Q: The target is the large ribosomal subunit protein uL23 from Nitrososphaeria: MSKEIDDNIHSIILRPYITEKTFNLIEKENKLTFIVADSASKKDVSEAIKTMYEGNVKEVNIFRTIQGKKAIIRFVKDDEARQLATRLGLV

The starting binder is an antibody Fv: VH: EVQLEESGPELVRPGTSVKISCKASGYTFGYRALGWVKQRPGHGFEWIGDILPFFDAITNNEKFRGKAILTADTSSSTAYMQLSSLTSEDSAVYFCARISWGYGAYAYWGQGTSVTVSS VL: DIVLTQAAFSNPVTLGASASISCRSSKSVVSSLGVTYLYWYLQKPGQSPQLLIYQLSKRASGAPDRFSGSGSGTDFTLRISRVEAEDVGVYYCAQSLELPLTFGGGTKLEIK

Folding the sequences together gives this model.
């Protein structure tokens, strides 16, 4: 179970994306930004994040940029983005 | 059910190294931060660091930089902490603990590993 | 680092009475979104710590409803109503607003 799920999540969620702008999203809007696979849909990203955190994703916004496909994820409970970012060493 | 089983007690000499383990079961290992905490009588608890294997993320307390090295083996669902250059100040009980994202805190604890450094 | 200060001993209490345990932090443990990152653990004799209260006042699963947490950004209280013999142990506050994670020195609850 865990290895196949891990491999699937790695195929969708590539790495966190931190800039001054996305850091403000963490602090002010409870949003965390990831670089995601070019083939990833909004549904794919939502399911991957829900599997990772056993929680509810409130919304996912996906858009393409020159650096790749990005996903901005808003969490249901306040401050969930900050909790994860802290333990990832991003803040 | 979530279980964290630590390796047994260690009696070691000053200047040597010791590696203690924390075997996890009851959850998908790579997705939760697993941390290490030191407890000495009269000194309370000191956080050593966390490892989150899914992102290759290690976060250390600066006080333990160079003292404690955190690793994990996802194939065996086991986290490790190596303590080096042991002194009597390293004699303590060491707990591994797993975060609960819902609480934002360590909610599951190993039974503790006693390390005794005798001169 | 955020320093958490606790008295080493509470006043001894009679079974069935209330007890209060205090914790003071050296700086605010409240995030910009208003979440207070203050936690209470109980370590019973010979056991591992058990999470009782998370985020100031919320009870963790398995924590009896006689435990309650309250406070401000720097001054915190764990209240135990109707103290029972099983409540004997050392109570620690902890914070996770900032790294490094830090713990109070612990307060031992004693029963008369």
């Amino acid at each position: 179970m865990s290895k196949e799920i891990d491999d699937n999540i790695h195929s969708i969620i590539l790495r966190p994306y931190i800039t001054e702008k996305t850091f403000n999203l963490i602090e002010k809007e409870n949003k965390l930004t990831f670089i995601v696979a070019d083939s990833a849909s909004k549904k794919d990203v939502s399911e991957a994040i829900k599997t990772m955190y056993e929680g509810n994703v409130k919304e996912v916004n996906i858009f393409r940029t020159i650096q790749g496909k990005k996903a901005i994820i808003r969490f249901v409970k306040d401050d969930e983005a900050r909790q994860l970012a802290t333990r990832l060493g991003l803040v | 059910e979530v279980q964290l089983e630590e390796s047994g007690p260690e009696l070691v000499r000053p200047g040597t190294s010791v590696k203690i383990s924390c075997k996890a079961s009851g959850y998908t290992f790579g997705y939760r931060a697993l941390g290490w905490v030191k407890q000495r009588p009269g000194h309370g608890f000191e956080w050593i660091g966390d490892i989150l294997p899914f992102f290759d993320a290690i976060t250390n307390n600066e006080k333990f930089r160079g003292k404690a090295i955190l690793t994990a083996d996802t194939s065996s669902s086991t986290a490790y902490m190596q303590l080096s250059s042991l002194t009597s100040e390293d004699s303590a009980v060491y707990f591994c603990a797993r975060i609960s994202w819902g609480y934002g805190a360590y909610a599951y604890w190993g039974q503790g590993t006693s390390v005794t450094v005798s001169s | 680092d955020i320093v958490l200060t606790q008295a080493a001993f509470s006043n001894p209490v009679t079974l069935g009475a209330s007890a209060s345990i205090s914790c003071r932090s050296s700086k605010s443990v409240v995030s910009s979104l208003g979440v207070t990152y203050l936690y209470w653990y109980l370590q019973k004799p010979g056991q591992s710590p058990q999470l009782l209260i998370y985020q100031l006042s919320k009870r963790a699963s398995g924590a009896p409803d006689r435990f309650s947490g309250s406070g401000s950004g720097t001054d915190f209280t764990l209240r135990i109503s109707r103290v029972e013999a099983e409540d004997v142990g050392v109570y620690y506050c902890a914070q996770s607003l900032e790294l490094p994670l830090t713990f109070g020195g612990g307060t031992k609850l004693e029963i008369k």

Where is the site?

A: It spans helical residues around D6–H10, I26–E29, T51–Y53 and E80–L88, with nearby strands and the V76–D79 loop. Binder residues are marked HC (heavy chain) or LC (light chain) and numbered sequentially along each chain; unmarked residues are the target's. All structures and binding effects here are computed, and none is measured. The starting Fv has no reliable pose and serves as the first parent.

Q: What does HC T28I + HC F55L + LC S31V do?

A: The mutant underperforms in silico. It removes hydroxyls from CDR-H1 and CDR-L1 and an aromatic ring from CDR-H2. Neither it nor the parent docks convincingly, so contacts cannot explain the difference.

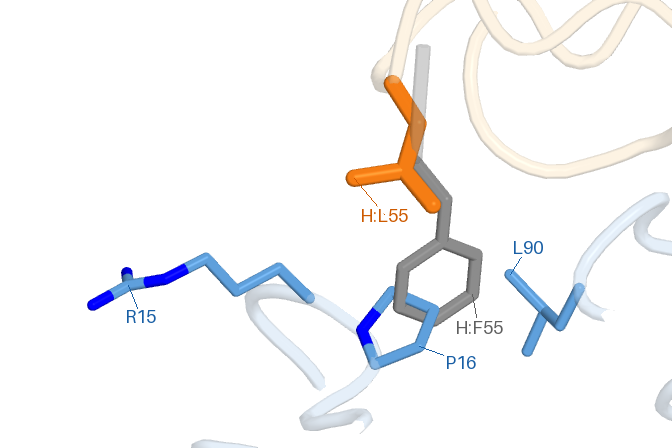
HC F55L near target R15, P16 and L90, with the old binder laid onto the new pose, the old side chain gray, the new one orange and target residues blue. Here and below, any dashes link polar atoms that lie close in one sampled model; the discussion ignores those that don't recur across predictions.

Q: And LC L99F, in CDR-L3?

A: It is predicted to be damaging. With the larger, aromatic side chain there is still no dependable pose, and the reason for the drop is unclear.

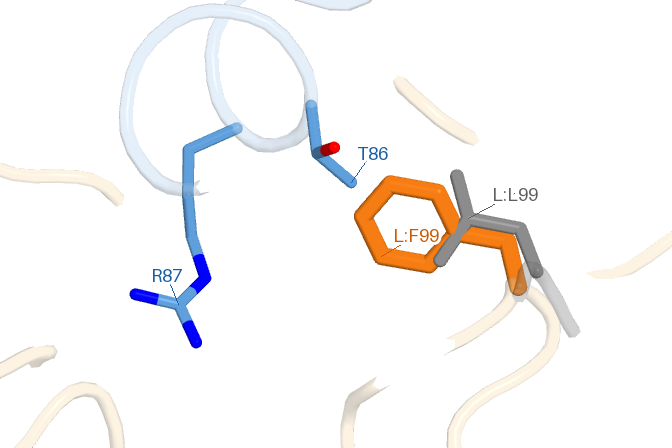
LC L99F with target T86 and R87.

Q: What about HC I99D, in CDR-H3?

A: This change is predicted to be advantageous, and the mutant becomes the parent. A defined pose emerges, with HC D99 lying against R87 and forming a salt bridge to it. Isoleucine cannot pair with arginine's positive charge, so the new carboxylate plausibly anchors the loop.

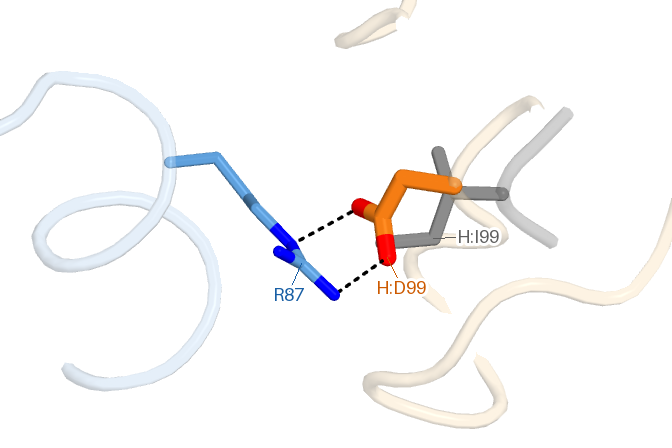
HC I99D with target R87.

Q: How does LC L97H fare?

A: It underperforms in silico. In the parent, this CDR-L3 leucine rests against R82 and hydrogen-bonds to it through the backbone; with histidine the pose becomes uncertain. Histidine keeps the same backbone groups, so the likelier problem is how its polar ring fits beside the arginine.

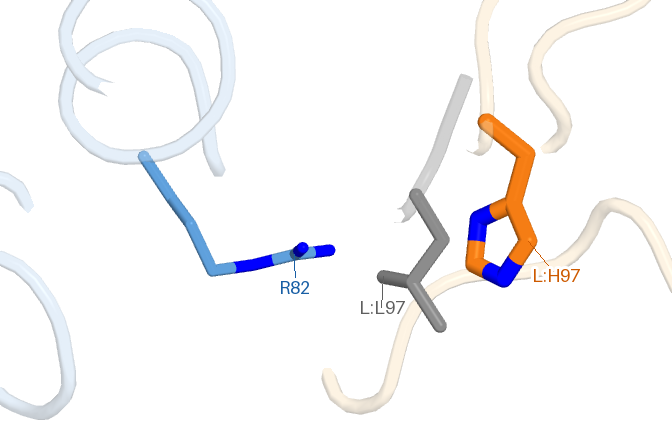
LC L97H with target R82.

Q: What comes of HC W101L + LC V35T?

A: The pair is predicted to be severely damaging. The parent's HC W101, in CDR-H3, covers Y53 and L84, while LC V35, in CDR-L1, touches D79. The mutant has no trustworthy pose. One change shrinks a hydrophobic surface and the other adds polarity, but their effects cannot be separated.

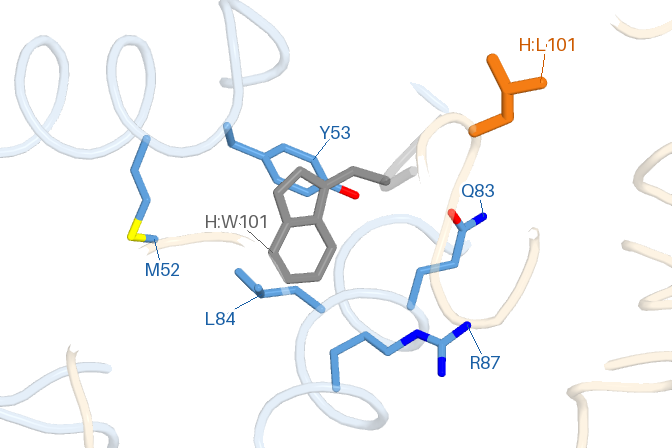
HC W101L, laid onto the parent's pose, with target M52, Y53, Q83, L84 and R87.

Q: And HC W101N alone?

A: This mutant underperforms in silico and no longer docks reliably. A small polar amide is probably a poor substitute for tryptophan against the hydrophobic surfaces of Y53 and L84.

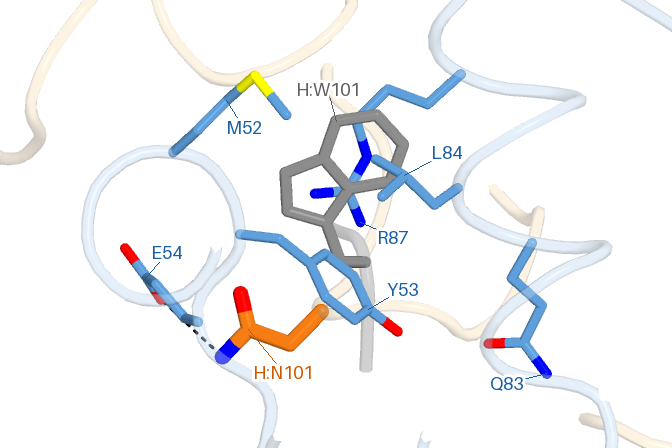
HC W101N with target M52, Y53, Q83, L84 and R87.

Q: What happens with HC Y31S + HC Y103S + LC L33E?

A: It underperforms badly in silico, with no clear pose. In the parent, HC Y31 of CDR-H1 hydrogen-bonds to D6 and lies against D6, I9 and M52, whereas HC Y103 only grazes Q83. LC L33, in CDR-L1, contacts D79. Serine lacks tyrosine's reach, and glutamate may be repelled by D79; either could contribute.

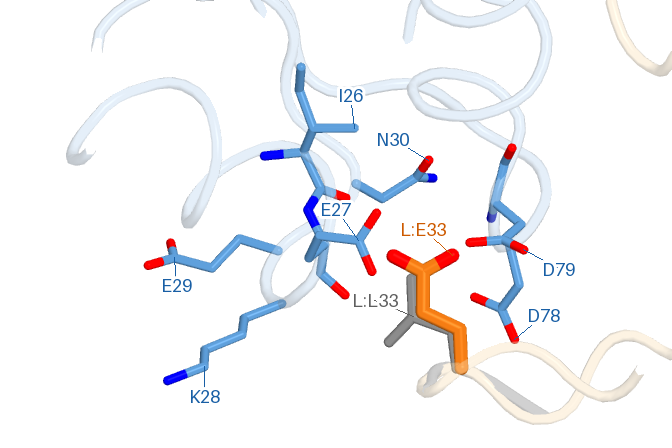
LC L33E, laid onto the parent's pose, with target E27, K28, N30, D78 and D79.

Q: How about HC W101L + HC G102W + LC L101F?

A: The mutant outperforms the parent by a wide margin in silico and replaces it. HC L101 leaves Y53 but keeps L84 and adds N56, E80 and Q83. Where glycine only brushed Q83, HC W102 rests on K77 and makes a backbone hydrogen bond to it. In CDR-L3, LC F101 lies against T86 and R87, where leucine hardly reached R87.

Elsewhere, HC R32 settles against Y53, HC Y31 trades its I9 contact for a backbone hydrogen bond to Y53, and LC Y37 gains a hydrogen bond to Q83. Salt bridges from HC R32 to E54 and HC D50 to R87 disappear. Broader packing may outweigh those losses, though no single change can take the credit. HC W101L also appears in an earlier, damaging pair, so its value may depend on its companions.

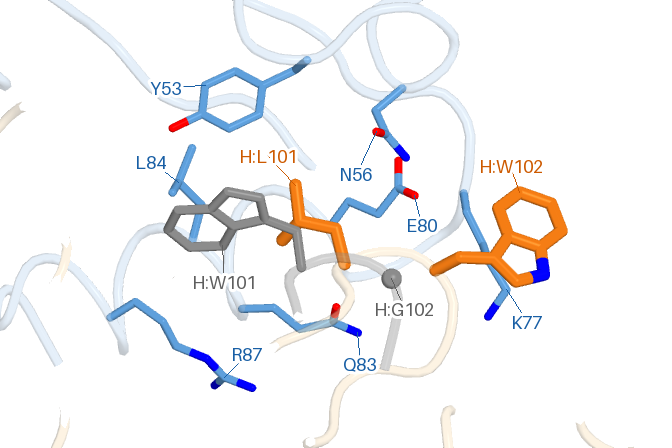
HC W101L + HC G102W with target Y53, N56, K77, E80, Q83 and L84.

Q: What does HC L52D + HC F54I + LC L33I give?

A: A heavily damaging result is predicted, and the pose is no longer defined. In the parent's CDR-H2, HC L52 meets L88 and HC F54 spans I9, H10 and M52; LC L33 touches K28, N30 and D79. Placing a charge against L88 could be costly, as could swapping the other two side chains for β-branched isoleucine.

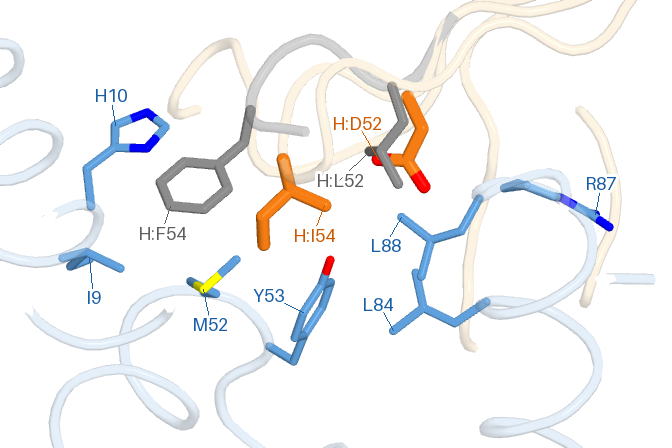
HC L52D + HC F54I, laid onto the parent's pose, with target I9, H10, M52 and L88.

Q: And HC T28R + LC V35K?

A: In silico it underperforms sharply and lacks a credible pose. HC T28 only skims D6 in the parent, and LC V35 sits against D78 and D79. Positive charges would seem to suit these aspartates, so the contacts leave this result unexplained.

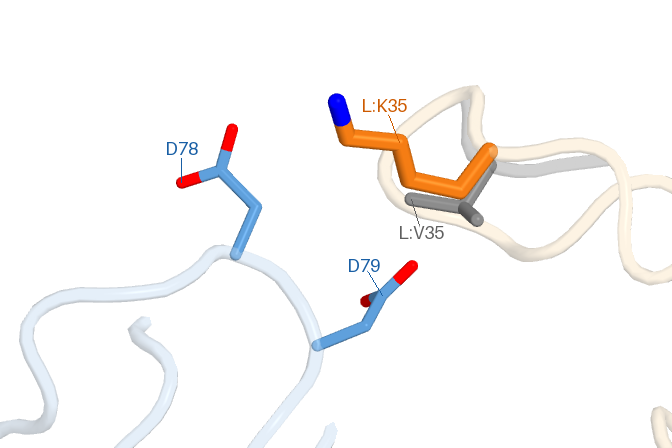
LC V35K with target D78 and D79.

Q: What about HC R32Y + HC W102G?

A: These changes are predicted to be very damaging together, leaving the docking uncertain. The parent's HC R32, in CDR-H1, hydrogen-bonds to the M52 backbone and leans on Y53, while HC W102 engages K77. Tyrosine may miss that hydrogen bond, and glycine removes the packing surface and may loosen CDR-H3.

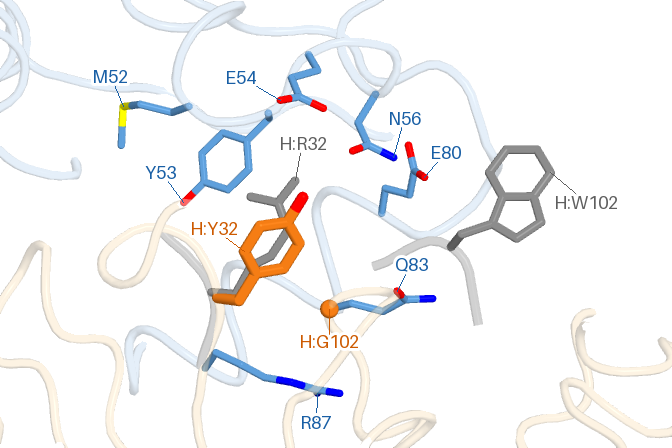
HC R32Y + HC W102G, laid onto the parent's pose, with target M52, Y53, E54 and Q83.

Q: How does HC D99I + LC L33R turn out?

A: It underperforms greatly in silico, without a settled pose. Isoleucine cannot keep the salt bridge to R87, and arginine puts a long, charged side chain where leucine meets K28, N30 and D79. The drop fits the earlier gain from HC I99D alone, although the LC change may share the blame.

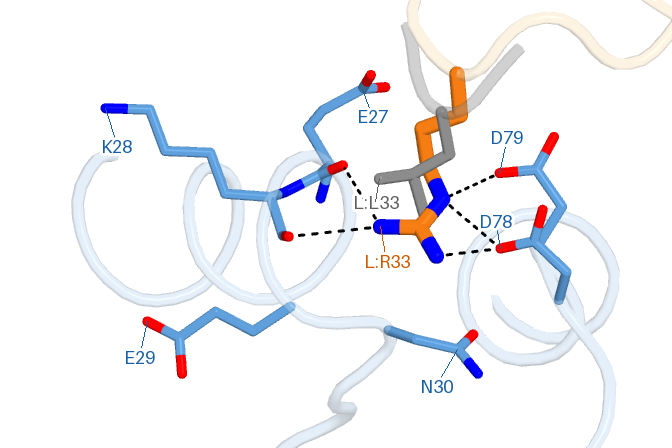
LC L33R with target E27, K28, N30, D78 and D79.

Q: And LC Y37S + LC S96T?

A: This mutant outperforms the parent in silico and is carried forward. In CDR-L1, LC Y37's packing and hydrogen bonds with D79 and Q83 give way to a hydrogen bond from serine to R82. In CDR-L3, LC T96 lightly touches R82 and R87, where serine had no steady contact. LC L33 shifts from D79 toward E27, and HC W102 loses its backbone hydrogen bond to K77. The smaller side chain at LC 37 may let the loops reseat, but the contacts alone do not clearly account for the gain.

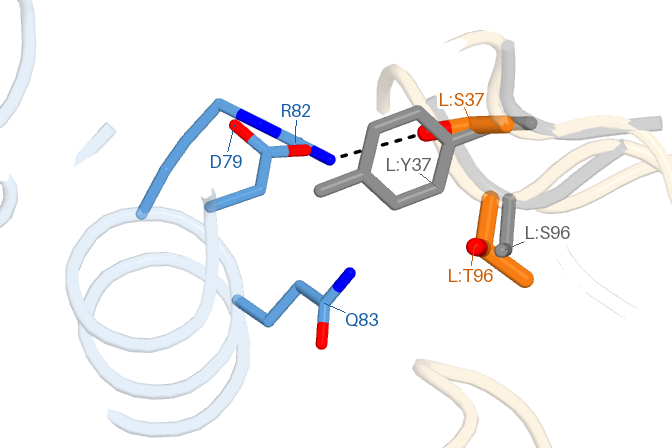
LC Y37S + LC S96T with target D79, R82 and Q83.

Q: What is the effect of HC L52V + HC L101W + LC L33D?

A: It is predicted to be strongly damaging, and no reliable pose remains. The parent's HC L101 nestles among N56, F75, E80, Q83 and L84, where tryptophan may now be too large. Valine may fall short of L88, and aspartate brings a negative charge to where LC L33 meets E27, K28 and N30. Their shares are unknown.

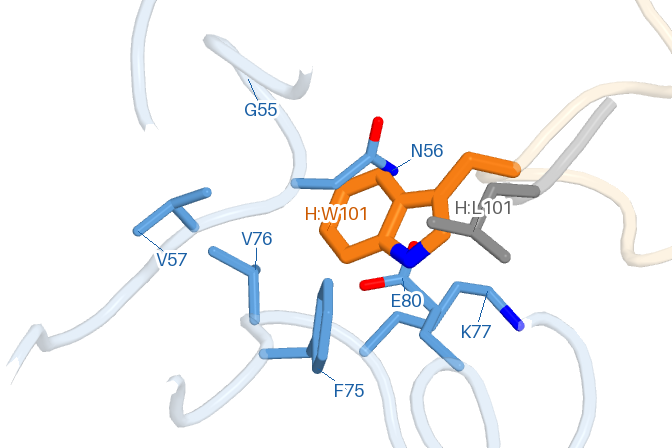
HC L101W, laid onto the parent's pose, with target N56, F75, K77 and E80.

Q: What about HC Y31W + HC F54H?

A: The mutant underperforms by a large margin in silico. HC W31 covers I9, H10 and M52 but lacks the tyrosine's hydrogen bond to D6 and backbone bond to Y53. HC H54 keeps only H10, giving up I9 and M52. HC F55 also loses M52, and HC L101 loses N56 and F75. A new salt bridge from HC R98 to E54 apparently does not compensate.

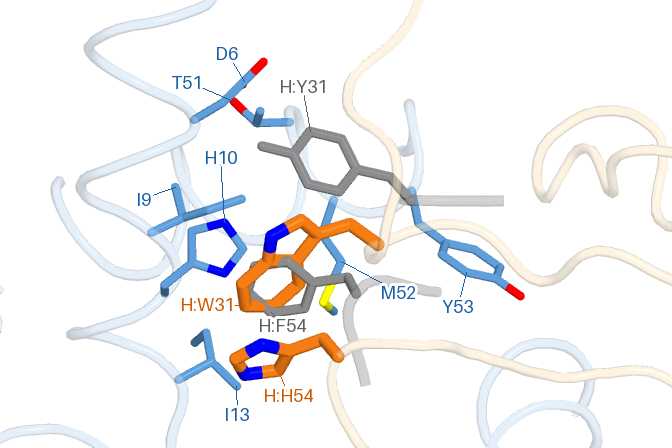
HC Y31W + HC F54H with target D6, I9, H10, M52 and Y53.

Q: Which design ranks best overall?

A: The one carrying HC I99D + HC W101L + HC G102W + LC Y37S + LC S96T + LC L101F. It far outperforms the start in silico and has a well-defined predicted interface. Its sequence is: VH: EVQLEESGPELVRPGTSVKISCKASGYTFGYRALGWVKQRPGHGFEWIGDILPFFDAITNNEKFRGKAILTADTSSSTAYMQLSSLTSEDSAVYFCARDSLWYGAYAYWGQGTSVTVSS VL: DIVLTQAAFSNPVTLGASASISCRSSKSVVSSLGVTSLYWYLQKPGQSPQLLIYQLSKRASGAPDRFSGSGSGTDFTLRISRVEAEDVGVYYCAQTLELPFTFGGGTKLEIK

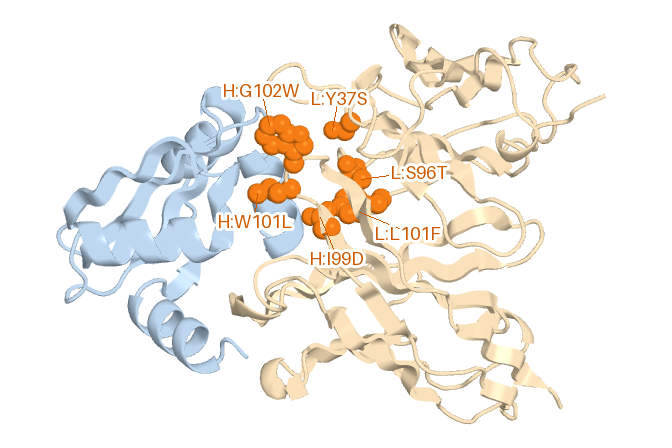
The final complex, with the target pale blue, the binder pale orange and side chains that differ from the start as orange spheres.

Q: What does this target want from a binder?

A: The predictions favor an acidic side chain at HC 99 to pair with R87, the one gain traced to a single change. Around it, they favor hydrophobic packing: leucine at HC 101 against F75 and L84, tryptophan at HC 102 on V76 and K77, and phenylalanine at LC 101 on T86 and R87. HC L52, HC F54 and HC F55 together cover I9, P16, F34, M52 and L88.

Hydrogen bonds complete the modelled interface: HC Y31 to D6, HC R32 to the M52 backbone, and LC S37 and the LC L97 backbone to R82. Compact hydrophobic residues at LC 33 and LC 35 meet the charged patch around E27, K28, D78 and D79.

The predictions disfavor asparagine at HC 101 and histidine at LC 97. Less certainly, since these changes come in groups, they argue against replacing HC Y31 or HC F54, shortening or charging HC 52, and adding charge at LC 33 or LC 35, even where it looks complementary.